The target is a DnaB-like helicase N-terminal domain from a Mycoplasmatota protein, and the binder is a nanobody. The site is a largely helical surface with adjoining loops, where acidic side chains lie among hydrophobic ones. Nothing here has been tested at the bench: all structures and all effects on binding are a model's predictions.

Target sequence: MAKVLPYHREAEQSVLGIIFLDPKEIVSVIDQLNQEDFFEQGHGLIFSAMKDLFQENLKIDYASVAARLEQTQNLERAGGKKYLFQLA

Starting nanobody: QVQLVESGGGLVQAGGSLRLSCAASRRTSSILLMAWFRQAPGKEREFVAKISWSLGTTTYGDSVKGRFTISRDNAEYLVYLQMDSLKPEDTAVYYCAALVIDRTGTRKRFVFYWGQGTQVTVSS

In silico complex, binder last:
């Protein structure tokens, strides 16, 4: 019997983590995913920041994503600096 | 829905090697990455390795870095875990997992699918 585990969080963390590890990975998902596709609002906000940076031809890393989230007043809603660093 | 079947587990002496394989179902789906996890009796599930499906970007758990290698074959929907320099501490059930975009509802969501696991036992 297959069980549906409460793993939306872990799955979403993995998507974001791959992009932090190699920002070129966003190209493979940018046309498939939107902010609303993330169950956790904070993860959606992080992805939106990554998309914005990518579309502006800016590098995607911990510092640039944190700065963008802070600029838009979304850093706390995204889980704060500590959580963002842990994802990166 | 993706089905995953692991193979290649068994008994091996310390210092030896094993290669695990995982076959994903023939259904073409939006696989984002595939991964290996392991669980020893009485312990929590431990991340072993993951590989992104598109670019092949790899990440390893600290306890296996330098000894294990993950790879994939996109055309055959296969992922492998080459395990070298095995230690008794590597004894566990190894699970293959796939992260997939599920588009069956009104919104997309991310789902992990899991295999049934394959036993790896490393004797001293």
């Amino acid at each position: 019997m297959a069980k549906v585990l409460p793993y939306h969080r872990e799955a979403e963390q993995s998507v974001l983590g791959i992009i932090f590890l190699d920002p070129k990975e966003i190209v493979s998902v940018i046309d498939q995913l939107n902010q609303e596709d993330f169950f956790e609002q904070g993860h959606g906000l992080i992805f939106s920041a990554m998309k914005d940076l990518f579309q502006e031809n800016l590098k995607i890393d911990y510092a640039s994503v944190a700065a963008r989230l802070e600029q838009t007043q979304n850093l706390e809603r995204a889980g704060g600096k500590k959580y963002l660093f842990q994802l990166a | 829905q993706v089905q995953l079947v692991e193979s290649g587990g068994g008994l091996v002496q310390a210092g030896g090697s094993l290669r695990l394989s995982c076959a994903a179902s023939r259904r073409t789906s939006s696989i984002l990455l595939m991964a290996w996890f392991r669980q020893a009796p009485g312990k929590e599930r431990e991340f072993v390795a993951k590989i992104s499906w598109s670019l092949g970007t790899t990440t390893y758990g600290d306890s296996v870095k330098g000894r294990f290698t993950i790879s994939r074959d996109n055309a055959e929907y296969l992922v492998y875990l080459q395990m070298d320099s095995l230690k008794p501490e590597d004894t566990a059930v190894y699970y293959c997992a796939a992260l997939v975009i599920d588009r069956t509802g009104t919104r997309k969501r991310f789902v992990f699918y899991w295999g049934q696991g394959t036993q790896v036992t490393v004797s001293s």

Residues are numbered sequentially along each chain, without an antibody numbering scheme. The nanobody meets the target mainly through its CDR2 and CDR3 loops. Each trial makes one or more substitutions in the running best, initially the starting nanobody, and is compared with it.

## Trial 1: G56I

With G56I in CDR2, computed binding goes down. The original glycine only grazes target E25, and the isoleucine variant cannot be placed on the target reliably. Glycine allows backbone angles that a branched residue resists, so the loop may need that freedom, or may lack room for a side chain. The starting design remains the running best.

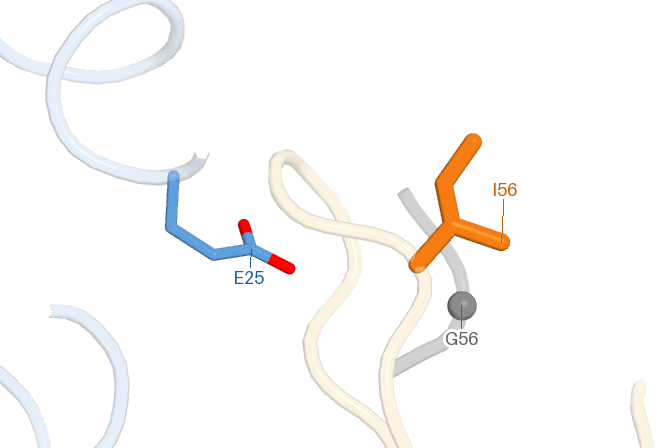
G56I is laid onto the earlier pose near target E25, with the old residue in gray, the new side chain in orange and target residues in blue. Here and below, any dashes link polar atoms that lie close in one sampled model; only those that persist from model to model count as bonds in the text.

## Trial 2: T57S+F112L

T57S+F112L is predicted to diminish binding sharply. In CDR2, T57 packs against target L21 and D22 and hydrogen-bonds to E25, while F112 in CDR3 lies on target E10 and A11. Both substitutions trim nonpolar surface, removing a methyl group from one residue and the aromatic ring from the other. No dependable pose emerges, and the loss cannot be assigned to either alone. Neither is kept.

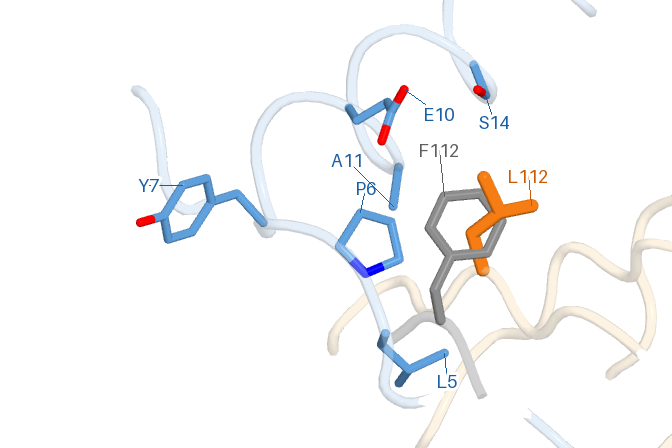
F112L is shown with target L5, P6, Y7, E10, A11 and S14.

## Trial 3: S54F

Predicted affinity is higher with S54F in CDR2. Serine hardly reaches target S28, whereas phenylalanine spreads over E25, V27 and S28. The neighboring binder residue L55 also gains packing against target D22, although framework R45 loses its salt bridge to target E10.

The added packing apparently outweighs that loss. A small residue at the edge of an interface can be a good place to add bulk, and even a glutamate offers carbon atoms for a ring to rest on. This variant becomes the running best.

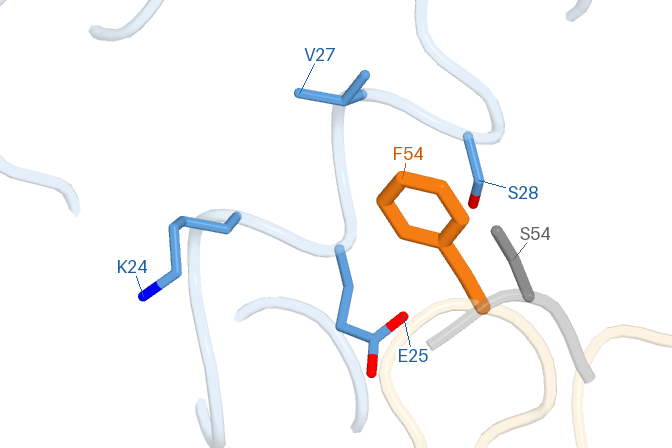
S54F is shown with target K24, E25, V27 and S28.

## Trial 4: F110W

F110W in CDR3 is predicted to be strongly deleterious. F110 sits in a mostly hydrophobic patch formed by target A11, E12, V15, L33 and F38. With tryptophan, the model finds no convincing arrangement of the complex. The likely reason is that the larger double ring does not fit a space that phenylalanine already fills well. F110 stays.

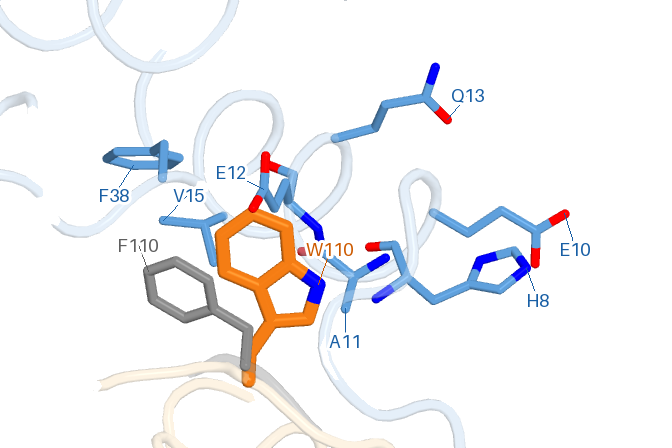
F110W is laid onto the earlier pose among target residues including A11, E12, V15 and F38.

## Trial 5: L55G+K108Y

Computed binding goes down steeply with L55G+K108Y. L55 in CDR2 covers target D22, K24 and E25. K108 in CDR3 packs against target D37, forms a salt bridge with it and hydrogen-bonds to the backbone of Q32. Glycine has no side chain to pack, and tyrosine has no positive charge to offer the aspartate. The variant's pose is uncertain, and either substitution could be responsible, so both are dropped.

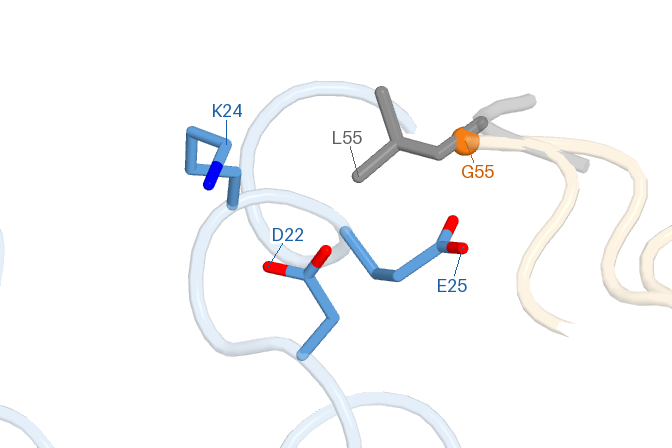
L55G is laid onto the earlier pose beside target D22, K24 and E25.

## Trial 6: F54N+R103N

Predicted affinity is lower for F54N+R103N. In CDR2, asparagine at 54 still touches target S28 but gives up the ring's packing on E25 and V27. In CDR3, R103 had hydrogen-bonded to target Q32, and the shorter asparagine makes no lasting contact. Both positions seem to lose reach, though their shares of the decline cannot be separated. The running best is unchanged.

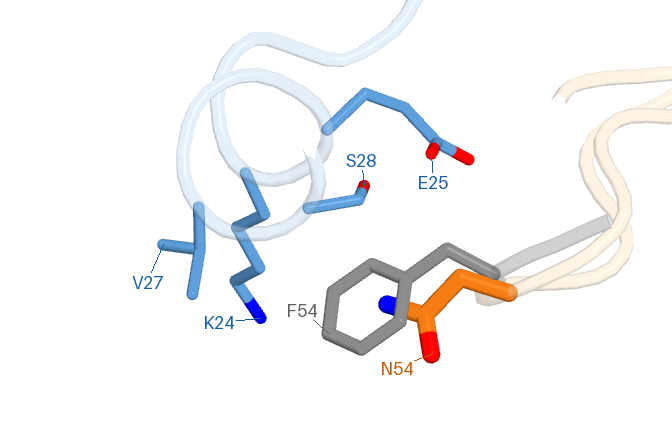
F54N is shown with target K24, E25, V27 and S28.

## Trial 7: R103V+F110Y

The CDR3 pair R103V+F110Y is predicted to diminish binding greatly. Valine's side chain cannot reproduce the hydrogen bond from R103 to target Q32. Tyrosine adds a hydroxyl to the ring that packs against target V15, L33 and F38, and burying a polar group without a partner is usually costly. With no trustworthy pose and two changes at once, these remain possible explanations. The pair is set aside.

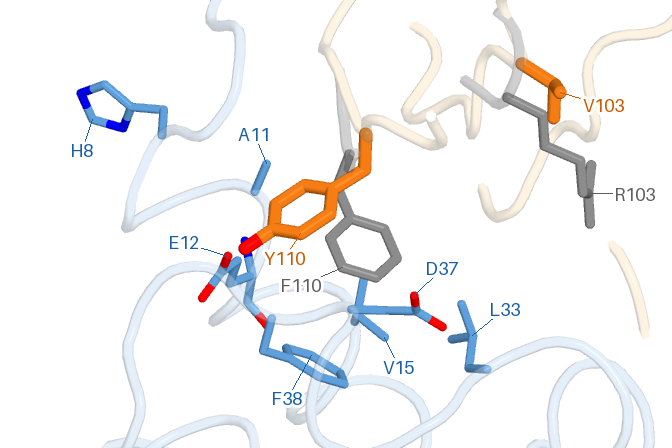
F110Y and R103V are laid onto the earlier pose, with target residues including E12, V15, L33, D37 and F38.

## Trial 8: V111A

With V111A in CDR3, computed binding goes down a long way. V111 only brushes target V4, L5 and A11, yet the alanine variant has no reliable pose. Such light contacts do not explain the result. Valine favors an extended backbone and may help position its binder neighbors F110 and F112. It is retained.

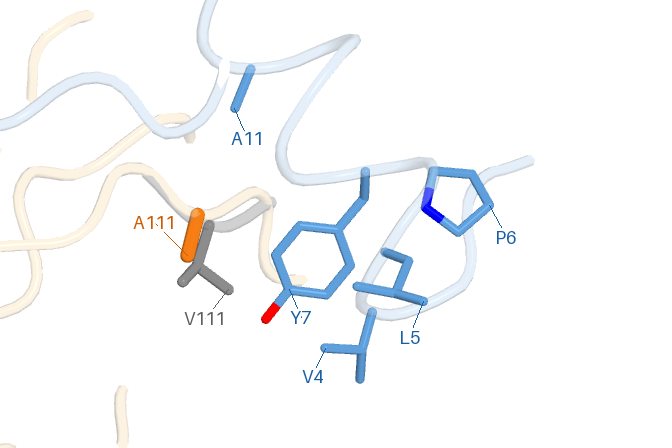
V111A is shown with target V4, L5, P6, Y7 and A11.

## Trial 9: R103H+K108T

R103H+K108T, both in CDR3, is predicted to be highly deleterious. Histidine preserves the hydrogen bond to target Q32. Threonine still packs on target D37 but loses both the salt bridge and the lysine's hydrogen bond to the Q32 backbone, and the nanobody shifts on the target. The contacts point toward position 108, although this pair cannot clear histidine of a role. Neither substitution is carried forward.

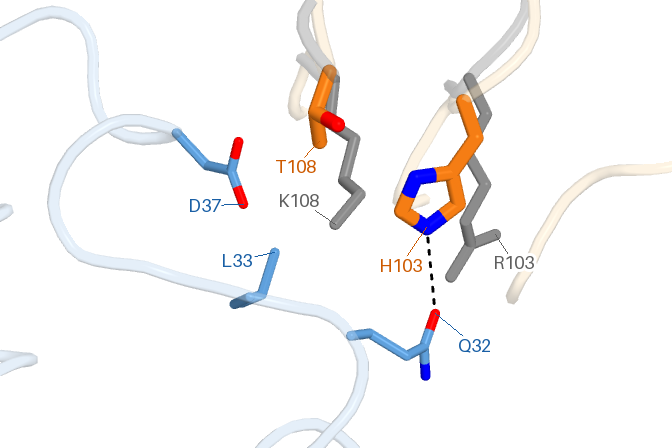
K108T and R103H are shown with target Q32, L33 and D37.

## Trial 10: S52T

S52T in CDR2 is predicted to boost binding. Serine hydrogen-bonds to target E25. Threonine keeps that bond and adds packing against target I18 and E25. Its extra methyl group probably fills a small gap while the hydroxyl continues its old job, a useful way to extend a polar contact that has hydrophobic surface beside it. The running best now carries S52T+S54F.

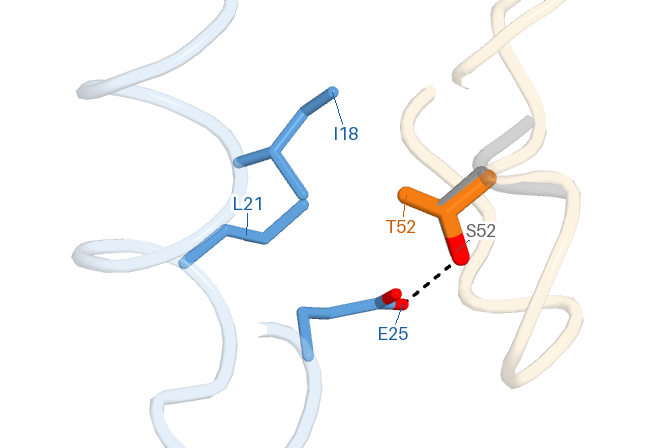
S52T is shown with target I18, L21 and E25.

## Trial 11: K108L

Predicted affinity is much lower with K108L in CDR3. The lysine's links to target D37 and the Q32 backbone disappear, and the leucine ends up against target I18 in a shifted pose. CDR2 is affected too: F54 loses target E25 and V27, and L55 loses D22.

This trial isolates position 108, which the earlier pairs did not. It suggests that the long, positively charged side chain helps fix the orientation of the whole nanobody. K108 stays.

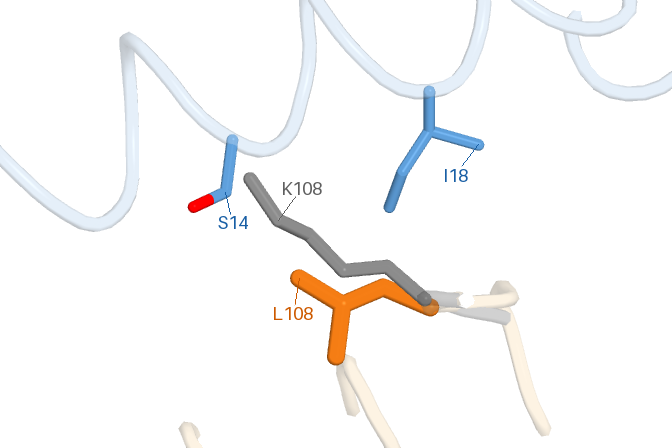
K108L is shown near target S14 and I18, with the old binder laid onto the new pose.

## Trial 12: V111A

Computed binding goes down when V111A is tried again, now in the design carrying S52T+S54F. This time the CDR3 alanine grazes target L5 and A11 just as valine does, and binder Y113 gains packing on target V4. The drop is less severe than in trial 8, but the contacts again fail to account for it. Valine is kept, having been favored in both backgrounds.

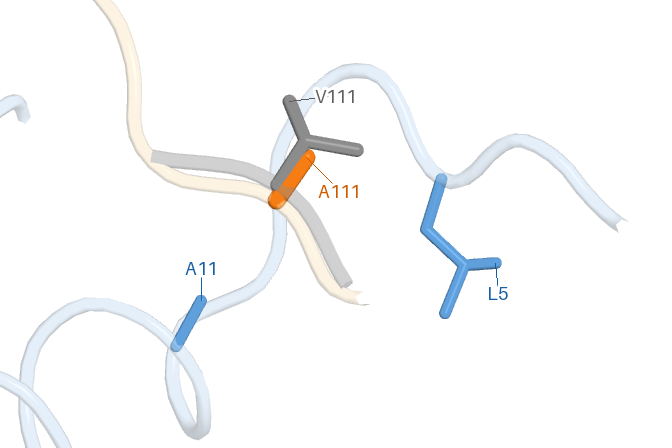
V111A is shown with target L5 and A11.

## Trial 13: L99G+F110Q

L99G+F110Q in CDR3 is predicted to diminish binding severely. L99 rests on target A11, S14 and V15, and F110 covers the adjoining patch out to target L33 and F38. Glycine removes one hydrophobic side chain and glutamine makes the other polar, and the model settles on no clear pose. Poorer coverage of this nonpolar surface is a plausible cause, though the individual effects are unknown. The running best stands.

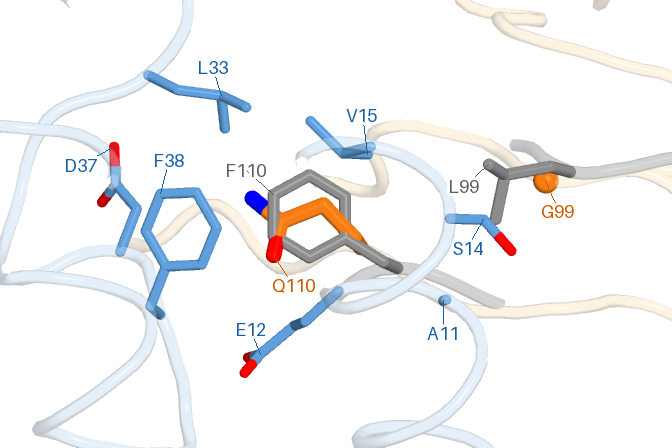
F110Q and L99G are shown with target residues including A11, S14, V15, L33 and F38.

## Trial 14: L99I

L99I in CDR3 is predicted to be strongly deleterious. Leucine contacts target A11, S14 and V15, while isoleucine holds only A11. Elsewhere, binder T57 regains a hydrogen bond to target E25, but F54 loses its packing on E25, L55 on D22 and F112 on S14.

The two isomers are similarly hydrophobic, so shape is the likely issue. Isoleucine branches closer to the backbone and seems unable to cover the same stretch of helix. L99 is retained.

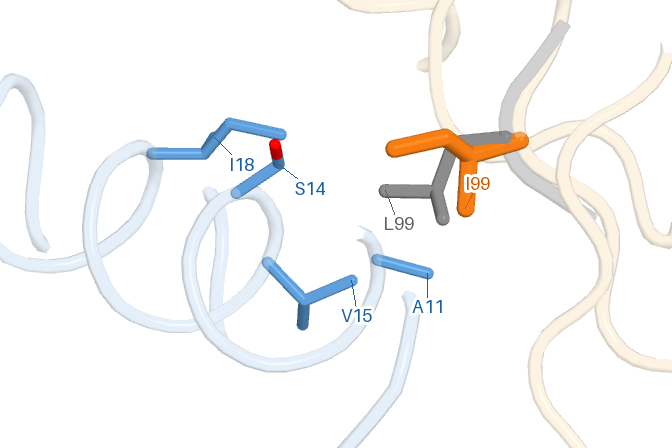
L99I is shown with target A11, S14, V15 and I18.

## Trial 15: F110M+F112I

With F110M+F112I in CDR3, computed binding goes up. Methionine keeps phenylalanine's contacts with target A11, E12, V15, L33 and F38. At 112, packing moves from target A11 and S14 to E10 and A11, and the isoleucine's backbone hydrogen-bonds to target H8. Binder V111 also gains packing on H8, and L32 in CDR1 on target V29.

Flexible methionine may mold itself to the patch while the smaller residue at 112 lets the loop settle nearer the target. Neither is tested alone, so the gain belongs to the pair, which joins the running best.

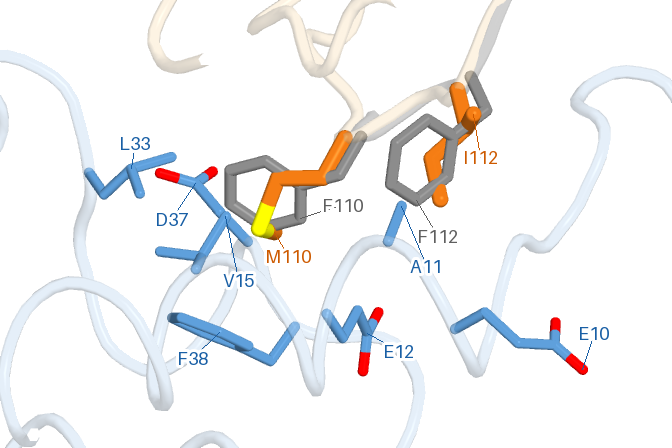
F110M and F112I are shown with target residues including E10, A11, E12, V15, L33 and F38.

## Trial 16: L99W+K108G

Predicted affinity is far lower for L99W+K108G in CDR3. Tryptophan brings much more bulk to the place where L99 meets target A11, S14 and V15, and glycine removes the side chain linking K108 to target D37 and Q32. No credible pose results. Both positions have already proved sensitive in single substitutions, so either could explain the loss, and neither change is kept.

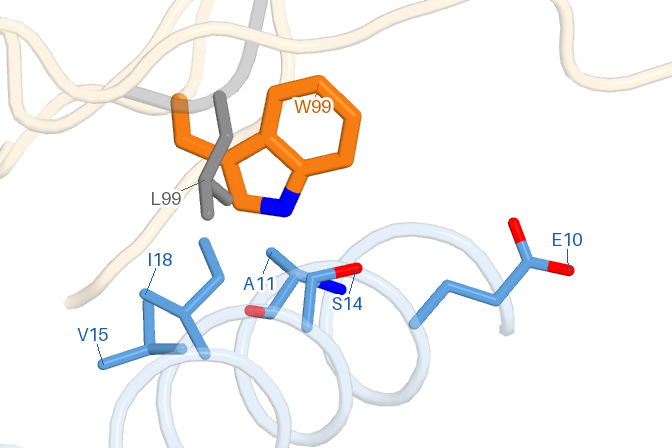
L99W is shown with target E10, A11, S14, V15 and I18.

## The resulting design

The best design overall comes from trial 15 and carries S52T+S54F+F110M+F112I. Its predicted affinity is much higher than that of the starting nanobody, and its interface is modelled with confidence.

Final nanobody: QVQLVESGGGLVQAGGSLRLSCAASRRTSSILLMAWFRQAPGKEREFVAKITWFLGTTTYGDSVKGRFTISRDNAEYLVYLQMDSLKPEDTAVYYCAALVIDRTGTRKRMVIYWGQGTQVTVSS

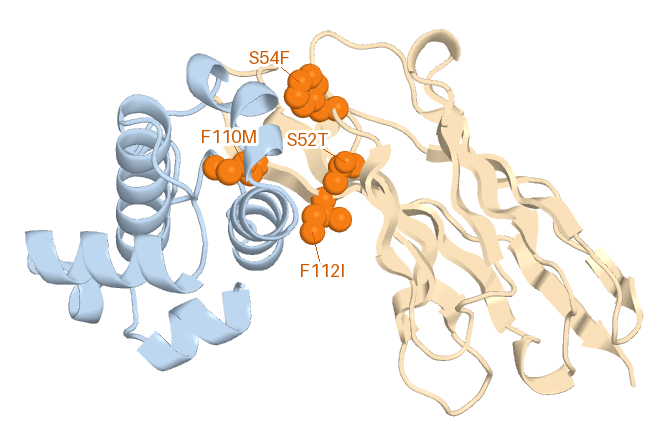
The whole final complex is shown with the target in pale blue, the binder in pale orange and the side chains that differ from the start as orange spheres.

## What this target wants from a binder

The predictions favor closely fitted hydrophobic side chains in CDR3, over target A11, V15, L33 and F38. Binder position 99 prefers leucine even to its isomer. Position 110 accepts phenylalanine, or methionine when paired with isoleucine at 112. Valine is favored over alanine at 111, for reasons the contacts leave open.

Beside this patch, the predictions favor lysine at 108, pairing with target D37 and the Q32 backbone. R103 also hydrogen-bonds to target Q32, though its own contribution is never isolated.

In CDR2, the favored side chains gather around target E25: threonine at 52 for a hydrogen bond plus packing on I18, and phenylalanine at 54 to reach across V27 and S28. L55 and T57 extend the contact to target L21, D22 and K24.

The predictions argue against isoleucine in place of G56, tryptophan at 110, reshaping L99 and removing the charge at 108. Polar residues at 110 also fare badly, though only tested alongside other changes. Overall, they favor substitutions that add packing while preserving the polar links to target E25, Q32 and D37.